A lysine on a helix of the target, the Bacillus enamine deaminase RidA, lies where the heavy chain (HC) and light chain (LC) of the starting antibody Fv both reach it. All structures and outcomes here come from computed models assessed at the interface, not from measurement.

Target: MQKKFINPENMPATFGYSHIVEVNNAKRTIYISGQVAINTDGHIVGIGDLATQTRQVFENIKIALKTSELNFNDVVKLTFFLTDISQMAIVRDIRDQYINTNNPPASSALEVNKLIHDELLIEIEAIAVAN

Starting design: VH: EVQLVQSGAEVKKPGSSVKVSCKASGYDFLKFAIHWVRQAPGQGLEWIGEIIPKYSVINYNQKFKDRATLTVDKSTSTAYMELSSLRSEDTAVYYCARTRDSLPDDDGFAIWGQGTLVTVSS VL: DIQMTQSPSSVSASVGDRVTITCKASQGIYKWLAWYQQKPGKSPKLLIYAAGNLQSGVPSRFSDSGSGTDFTLTISSLQPEDFATYFCQQTFPYPFTFGGGTKVEIK

The predicted pose of the binder on its target:
């Protein structure tokens, strides 16, 4: 398997993501459902606290990755859904503690009116690949 | 040189508290988790918990959750572990340890403090 | 909590011997196992992480095998500096737990 992280010179500068992640000959592709700030006990964590919620979301993704014998170096795509996109800088700071910032995944970030529950501030889905 | 330097040995009475310090140097303190592990005399290792310094995100072993408090002082690059309601079975060497990589990779503790002996006796 | 059972608790060996130490998890931990060496009065030293990955600076005579529940640390030719206590650790899920240790002693 080969992964290439490509930022063409004729595309805009990036902010902690790659414009292109090219994957050749992966043996496994792992699709991780959108994770929200709900812990293993089923409780919403960090009500009104985006940083706490973002941390819980990334911890849930970490569990999914480790269950597949992967880590964040294997993530090729992240998609972020926020209820307030003006707070994305908080999310980027926490993201950068989890991902490989030298070869970051491709990413999308969007503002949405509402997630599945009113108290949820962020949802993140991920795609990983493995040999 | 990456180092974790811990505070000195302590002798405590049952029911008191102890606070062990772990001063980090030689790396970006905010980018790596600090773990706390103890070892009773002649015994194995026991994980107490971890703290991620940038946001003070903490994961405790449930055994210690009600008695242990993990904190950091970002300005001095120092992590702290406080254990309250001490008992004789808390007599152990307490270690701080850092993860192997700056990614949130907790698959191995590559850097260890020298250990702090805490003795709990009446 | 996942219980990590090491065996044997001690082994007597001579320089040049092949030494094997086993570690069994009470439930599947995939590849998420680390091995440590500890000498008396010293902090543990990481040998192997995420099963099969040799830590930088660790001699190639150290290796491991296994996944799931059953893991083995092998020292292919024991050296004088290898007389120590060895611990396994699972690193997924929380809480992280350690084996009881295996003391490797001079015969």
């Amino acid at each position: 398997m080969q992964k290439k992280f490509i930022n063409p010179e004729n595309m805009p500068a990036t902010f902690g993501y790659s414009h292109i992640v090219e994957v050749n000959n992966a043996k496994r592709t792992i699709y991780i459902s959108g994770q929200v700030a709900i812990n293993t006990d089923g409780h919403i964590v960090g009500i009104g606290d985006l940083a706490t919620q973002t941390r819980q979301v990334f911890e849930n993704i970490k569990i999914a990755l480790k269950t597949s014998e992967l880590n964040f170096n294997d993530v090729v795509k992240l998609t972020f859904f926020l209820t307030d996109i003006s707070q994305m800088a908080i999310v980027r700071d926490i993201r950068d503690q989890y991902i490989n910032t030298n070869n970051p995944p491709a990413s999308s970030a969007l503002e949405v009116n509402k997630l599945i529950h009113d108290e949820l501030l962020i949802e993140i889905e991920a795609i990983a690949v493995a040999n | 040189e990456v180092q974790l330097v811990q505070s000195g040995a302590e002798v405590k009475k049952p029911g008191s508290s102890v606070k062990v310090s772990c001063k980090a140097s030689g790396y970006d303190f905010l980018k790596f988790a600090i773990h706390w592990v103890r070892q009773a005399p002649g015994q194995g290792l026991e994980w107490i918990g971890e703290i991620i310094p940038k946001y003070s995100v903490i994961n405790y072993n449930q055994k210690f959750k009600d008695r242990a408090t993990l904190t950091v002082d970002k300005s001095t690059s120092t992590a702290y572990m406080e254990l309250s309601s001490l008992r004789s079975e808390d007599t152990a060497v307490y270690y701080c340890a850092r993860t192997r990589d700056s990614l949130p990779d907790d698959d191995g503790f590559a850097i260890w403090g020298q250990g702090t002996l805490v003795t709990v006796s009446s | 909590d996942i219980q990590m059972t090491q065996s044997p608790s001690s082994v007597s060996a001579s320089v040049g011997d092949r030494v094997t130490i086993t570690c069994k998890a009470s439930q599947g931990i995939y590849k998420w196992l680390a091995w440590y060496q500890q000498k008396p009065g010293k902090s543990p030293k990481l040998l192997i992480y995420a099963a099969g990955n040799l830590q930088s600076g660790v001699p190639s005579r150290f290796s491991d095998s296994g996944s799931g529940t059953d893991f083995t640390l092998t020292i292919s030719s024991l050296q004088p500096e290898d007389f120590a206590t060895y611990f396994c650790q699972q690193t997924f899920p929380y809480p992280f737990t350690f084996g009881g240790g295996t003391k490797v002693e001079i015969k």

That lysine, Lys66, forms a salt bridge with HC Asp106 and rests against LC Trp32 and LC Phe92. Binder residues always carry HC or LC, and numbering is sequential along each chain.

The first variant combines HC P104M with LC W32Q. The proline, in CDR-H3, touches target Phe72. The tryptophan, in CDR-L1, lies against target Lys66, Glu69 and Leu70 and hydrogen-bonds to the Lys66 backbone. Computed binding falls sharply from the start, and no reliable pose emerges. Losing the broad indole or the proline's rigidity could be responsible.

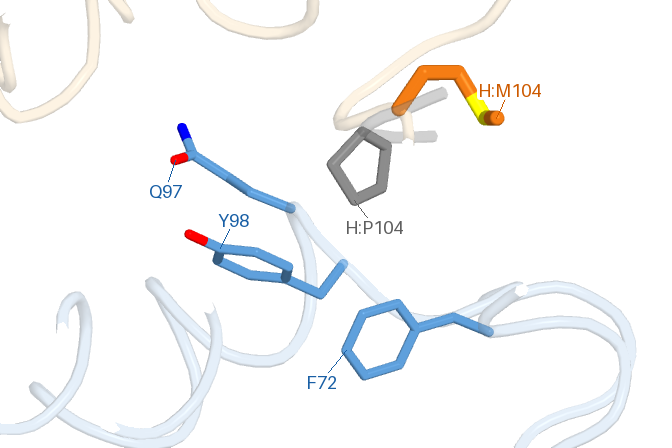
HC P104M overlaid on the earlier pose near target Phe72, Gln97 and Tyr98, with the old side chain gray, the new orange and the target blue. Throughout, dashed lines are the polar contacts of just the one model drawn; the text counts only contacts that most of the models share.

Again from the start, a variant makes HC S102T, LC W32M and LC F92W. The serine has no lasting contact, the tryptophan holds target Lys66, and the CDR-L3 phenylalanine touches target Ile63 and Lys66. The set is predicted to be very damaging, leaving the pose uncertain. Methionine cannot donate the indole's hydrogen bond, and a larger ring at LC 92 may crowd the helix.

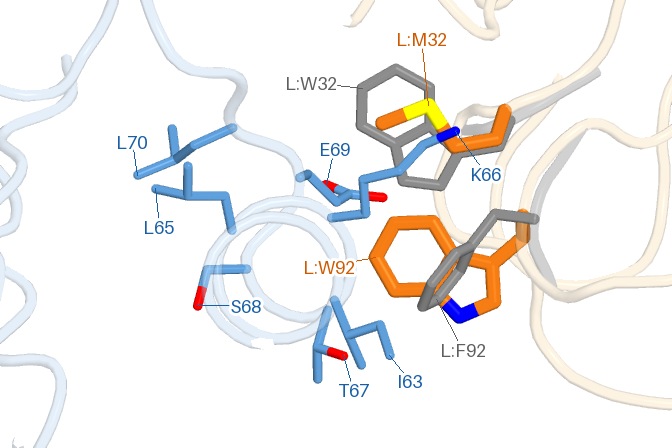
LC F92W and LC W32M overlaid on the earlier pose near target Ile63, Lys66 and Glu69.

HC I52L alters a CDR-H2 residue that only grazes target Gln97. It outperforms the start in silico and becomes the running best. Leucine settles against target Arg55 and Gln97, while salt bridges form from HC Glu50 to target Arg55 and from HC Lys54 to target Asp93. Moving the side chain's branch outward probably lets the whole loop seat better.

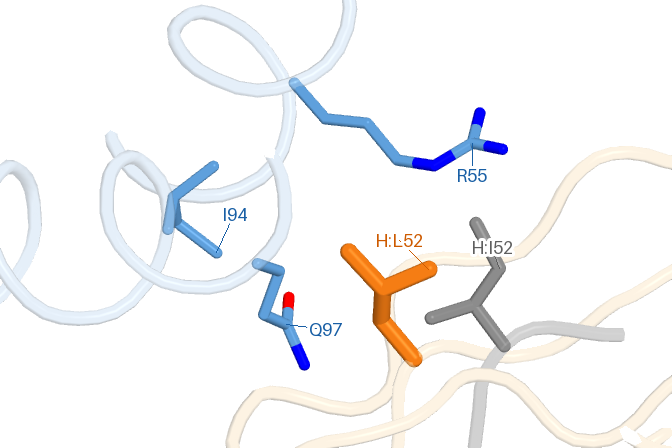
HC I52L with target Arg55, Ile94 and Gln97.

HC K31I replaces a CDR-H1 lysine that brushes target Gln97 and Thr101. The mutation is expected to hurt and is dropped. Isoleucine finds no stable partner, and both new salt bridges disappear, suggesting that this peripheral position influences how CDR-H2 sits.

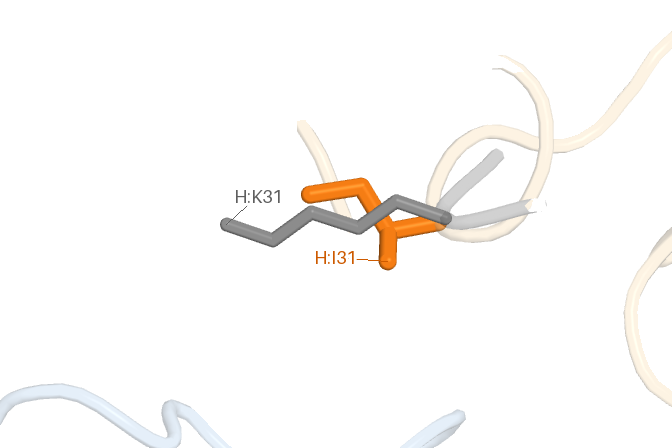
HC K31I, with the old binder overlaid on the new pose.

Next come HC D105N, LC A51V and LC Y94F. Only the tyrosine, in CDR-L3, has steady contacts, leaning on target Glu59 and hydrogen-bonding to it and to target Lys62. Computed binding goes up, and all three mutations are kept. Phenylalanine retains the packing without those bonds, and LC Lys31 loses a backbone hydrogen bond to target Glu69. These contacts do not explain the gain.

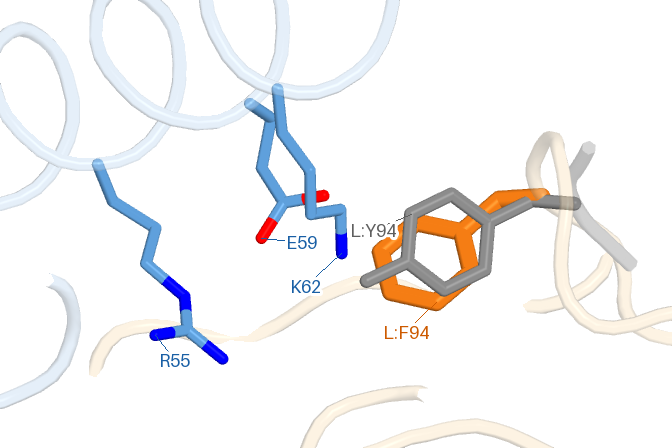
LC Y94F with target Arg55, Glu59 and Lys62.

HC R100S and LC G52D, at positions without steady contacts, accompany LC W32F, which changes the ring against target Lys66, Glu69 and Leu70. This variant underperforms the running best in silico. Phenylalanine loses target Leu70 and the backbone hydrogen bond, while HC Leu103 releases target Gln97 and HC Asp106 releases target Lys62. The smaller ring is a plausible cause, though the charge changes may contribute.

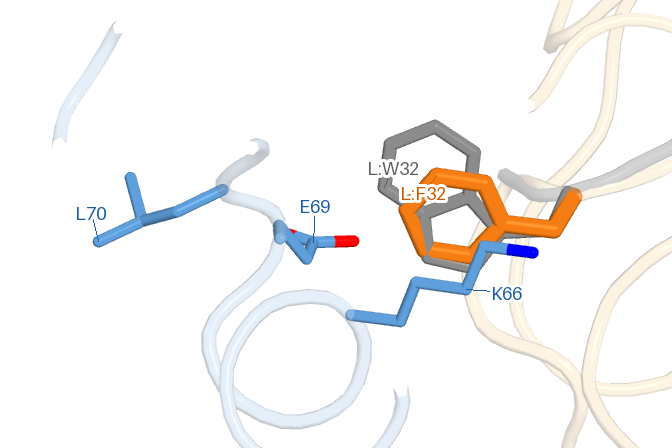
LC W32F with target Lys66, Glu69 and Leu70.

HC T99V swaps a hydroxyl for a methyl in a CDR-H3 residue that makes no regular target contact. It is predicted to be tolerated, without gain, and is not kept. HC Asn105 now touches target Asn71 and HC Asp107 pairs with target Lys66, but HC Leu103 leaves target Gln97. These shifts may cancel.

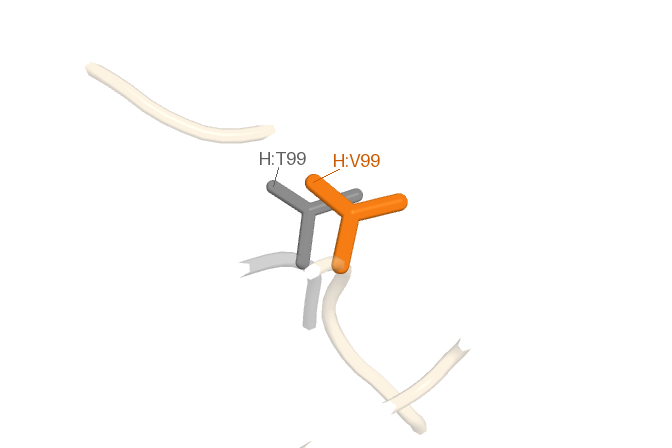
A close-up of HC T99V.

Another variant joins HC Y55R, HC N59Y and HC P104A. The CDR-H2 tyrosine nestles among target Ala51, Ile90, Asp93 and Ile94, hydrogen-bonding to the aspartate. The asparagine skims target Arg55, and the proline now meets target Asn71 and Asn73. Computed binding drops steeply, with no dependable pose. Arginine probably suits the tyrosine's largely nonpolar patch poorly, but its effect is not isolated.

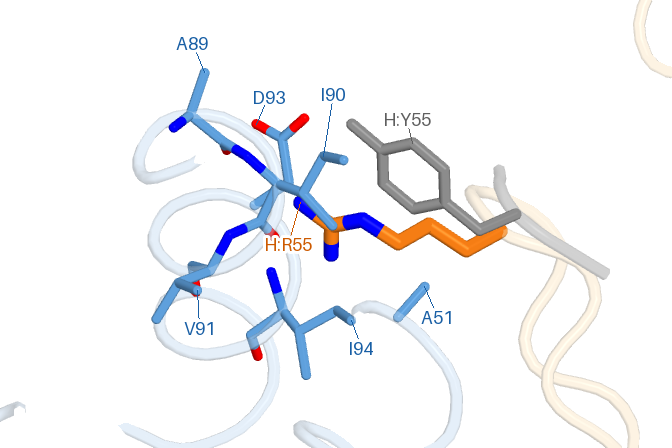
HC Y55R overlaid on the earlier pose near target Ala51, Ile90, Asp93 and Ile94.

HC L103V and LC W32L shrink the leucine against target Gln97 and the tryptophan against target Lys66. Together they are expected to hurt badly, and the binder cannot be placed with confidence. Leucine at LC 32 offers neither a flat face nor a side-chain donor, a likely part of the loss.

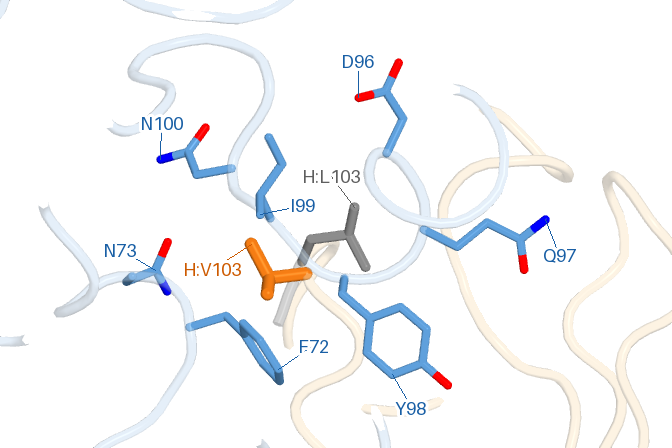
HC L103V with target Phe72, Asn73, Gln97 and Tyr98.

HC L30N is paired with LC F94M. The CDR-H1 leucine hydrogen-bonds through its backbone to target Gln97, and the phenylalanine rests on target Glu59. The pair is predicted to be advantageous and is carried forward. Asparagine keeps the backbone bond and methionine only grazes target Glu59, while HC Leu103 loosens from target Gln97 and HC Asp106 loses its salt bridge to target Lys62. The contacts leave this improvement unexplained.

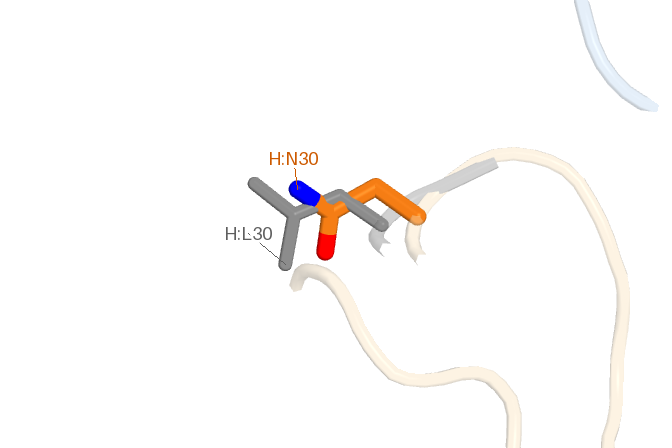
A close-up of HC L30N.

HC K31S, HC L52D and LC W32R replace the lysine near target Gln97, the leucine on target Arg55 and Gln97, and the tryptophan on target Lys66. The variant greatly underperforms the running best in silico and yields no trustworthy pose. Although opposite charges lie nearby on the target, aspartate and arginine probably cannot make up for the lost packing.

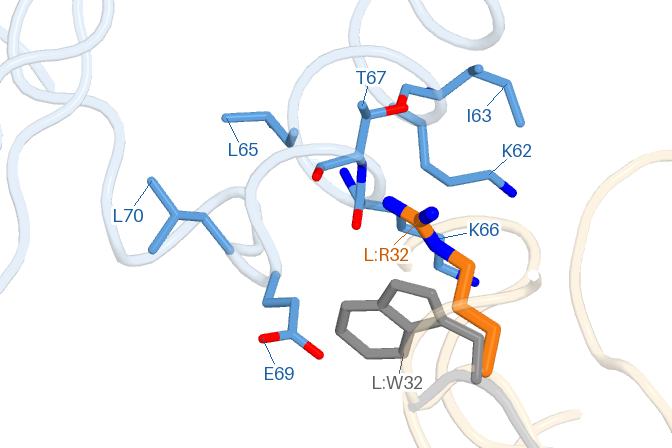
LC W32R overlaid on the earlier pose near target Lys66, Glu69 and Leu70.

HC N30L, HC F32H and HC L103A change the asparagine bonded to target Gln97, a phenylalanine without steady contacts, and a leucine lightly touching target Asn73, Asp96, Gln97 and Ile99. Computed binding is about unchanged, so the running best stands. HC Ala103 gains a backbone hydrogen bond with target Gln97 and touches target Tyr98. HC Asp106 regains its bridge to target Lys62 but loses packing there and its backbone bond to target Lys66. The loop seems to trade comparable contacts.

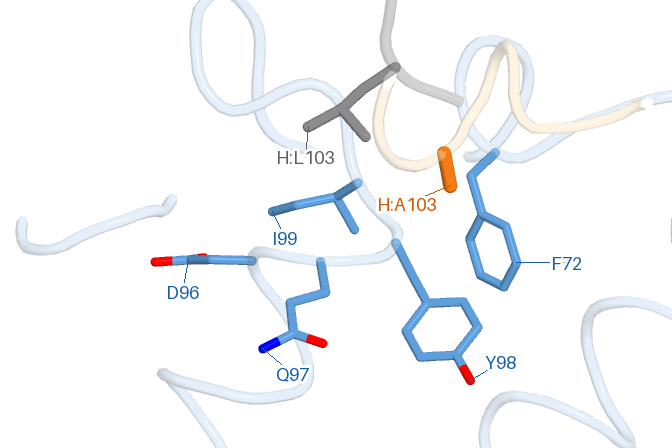
HC L103A with target Asp96, Gln97 and Tyr98.

LC W32F is now made alone, replacing the indole that spans target Lys66, Glu69 and Leu70. It is predicted to be severely damaging, and no convincing pose results. An aromatic ring is apparently not enough: tryptophan's size, its hydrogen bond or both seem to matter.

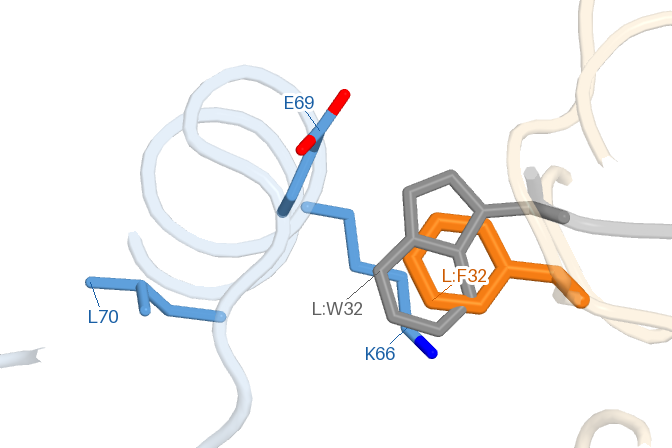
LC W32F beside target Lys66, Glu69 and Leu70.

HC E50Q and LC F92Q replace a glutamate that pairs with target Arg55 near the like-charged target Glu59, and the ring on target Ile63 and Lys66. Computed binding goes far down, and the pose is unresolved. Any relief from repulsion is probably outweighed by losing the salt bridge, the aromatic packing or both.

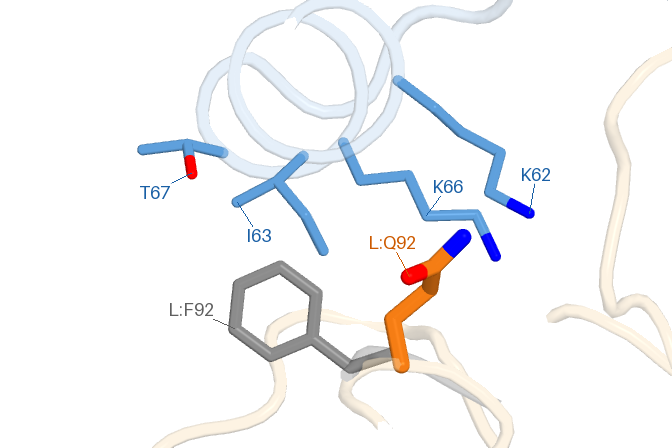
LC F92Q overlaid on the earlier pose near target Lys62, Ile63, Lys66 and Thr67.

The overall best carries HC L30N, HC I52L, HC D105N, LC A51V and LC Y94M, and far outperforms the start in silico, with a confidently modelled interface.

Final design: VH: EVQLVQSGAEVKKPGSSVKVSCKASGYDFNKFAIHWVRQAPGQGLEWIGEILPKYSVINYNQKFKDRATLTVDKSTSTAYMELSSLRSEDTAVYYCARTRDSLPNDDGFAIWGQGTLVTVSS VL: DIQMTQSPSSVSASVGDRVTITCKASQGIYKWLAWYQQKPGKSPKLLIYAVGNLQSGVPSRFSDSGSGTDFTLTISSLQPEDFATYFCQQTFPMPFTFGGGTKVEIK

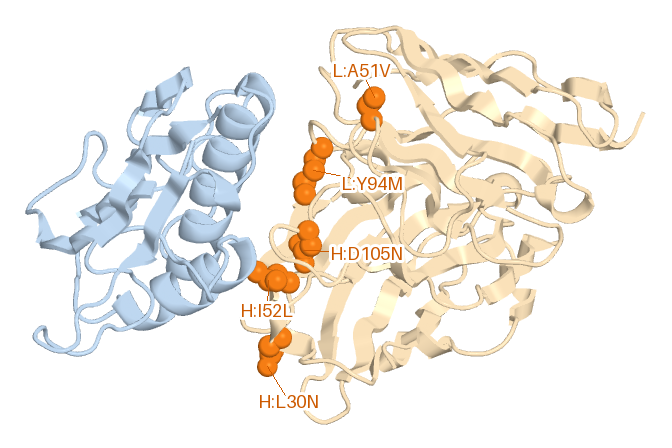
The final complex, with the target pale blue, the binder pale orange and side chains that differ from the start as orange spheres.

The predictions favor a binder that holds two patches. Around target Lys66, they favor tryptophan at LC 32, supported by phenylalanine at LC 92 and tyrosine at LC 30, with aspartates at HC 106 and HC 107 meeting the lysine's charge. Across target Arg55, Asp93 and Gln97, they favor leucine at HC 52, flanked by an acid at HC 50, a base at HC 54 and tyrosine at HC 55. Of these, only LC 32 and HC 52 are tested by single mutations; the rest are inferred from contacts or combined changes.

HC 99, HC 103 and LC 94 appear more permissive. The changes to avoid are replacing LC Trp32, placing isoleucine at HC 31 and, more tentatively, putting polar or charged groups in place of the packing side chains at HC 52, HC 55 and LC 92.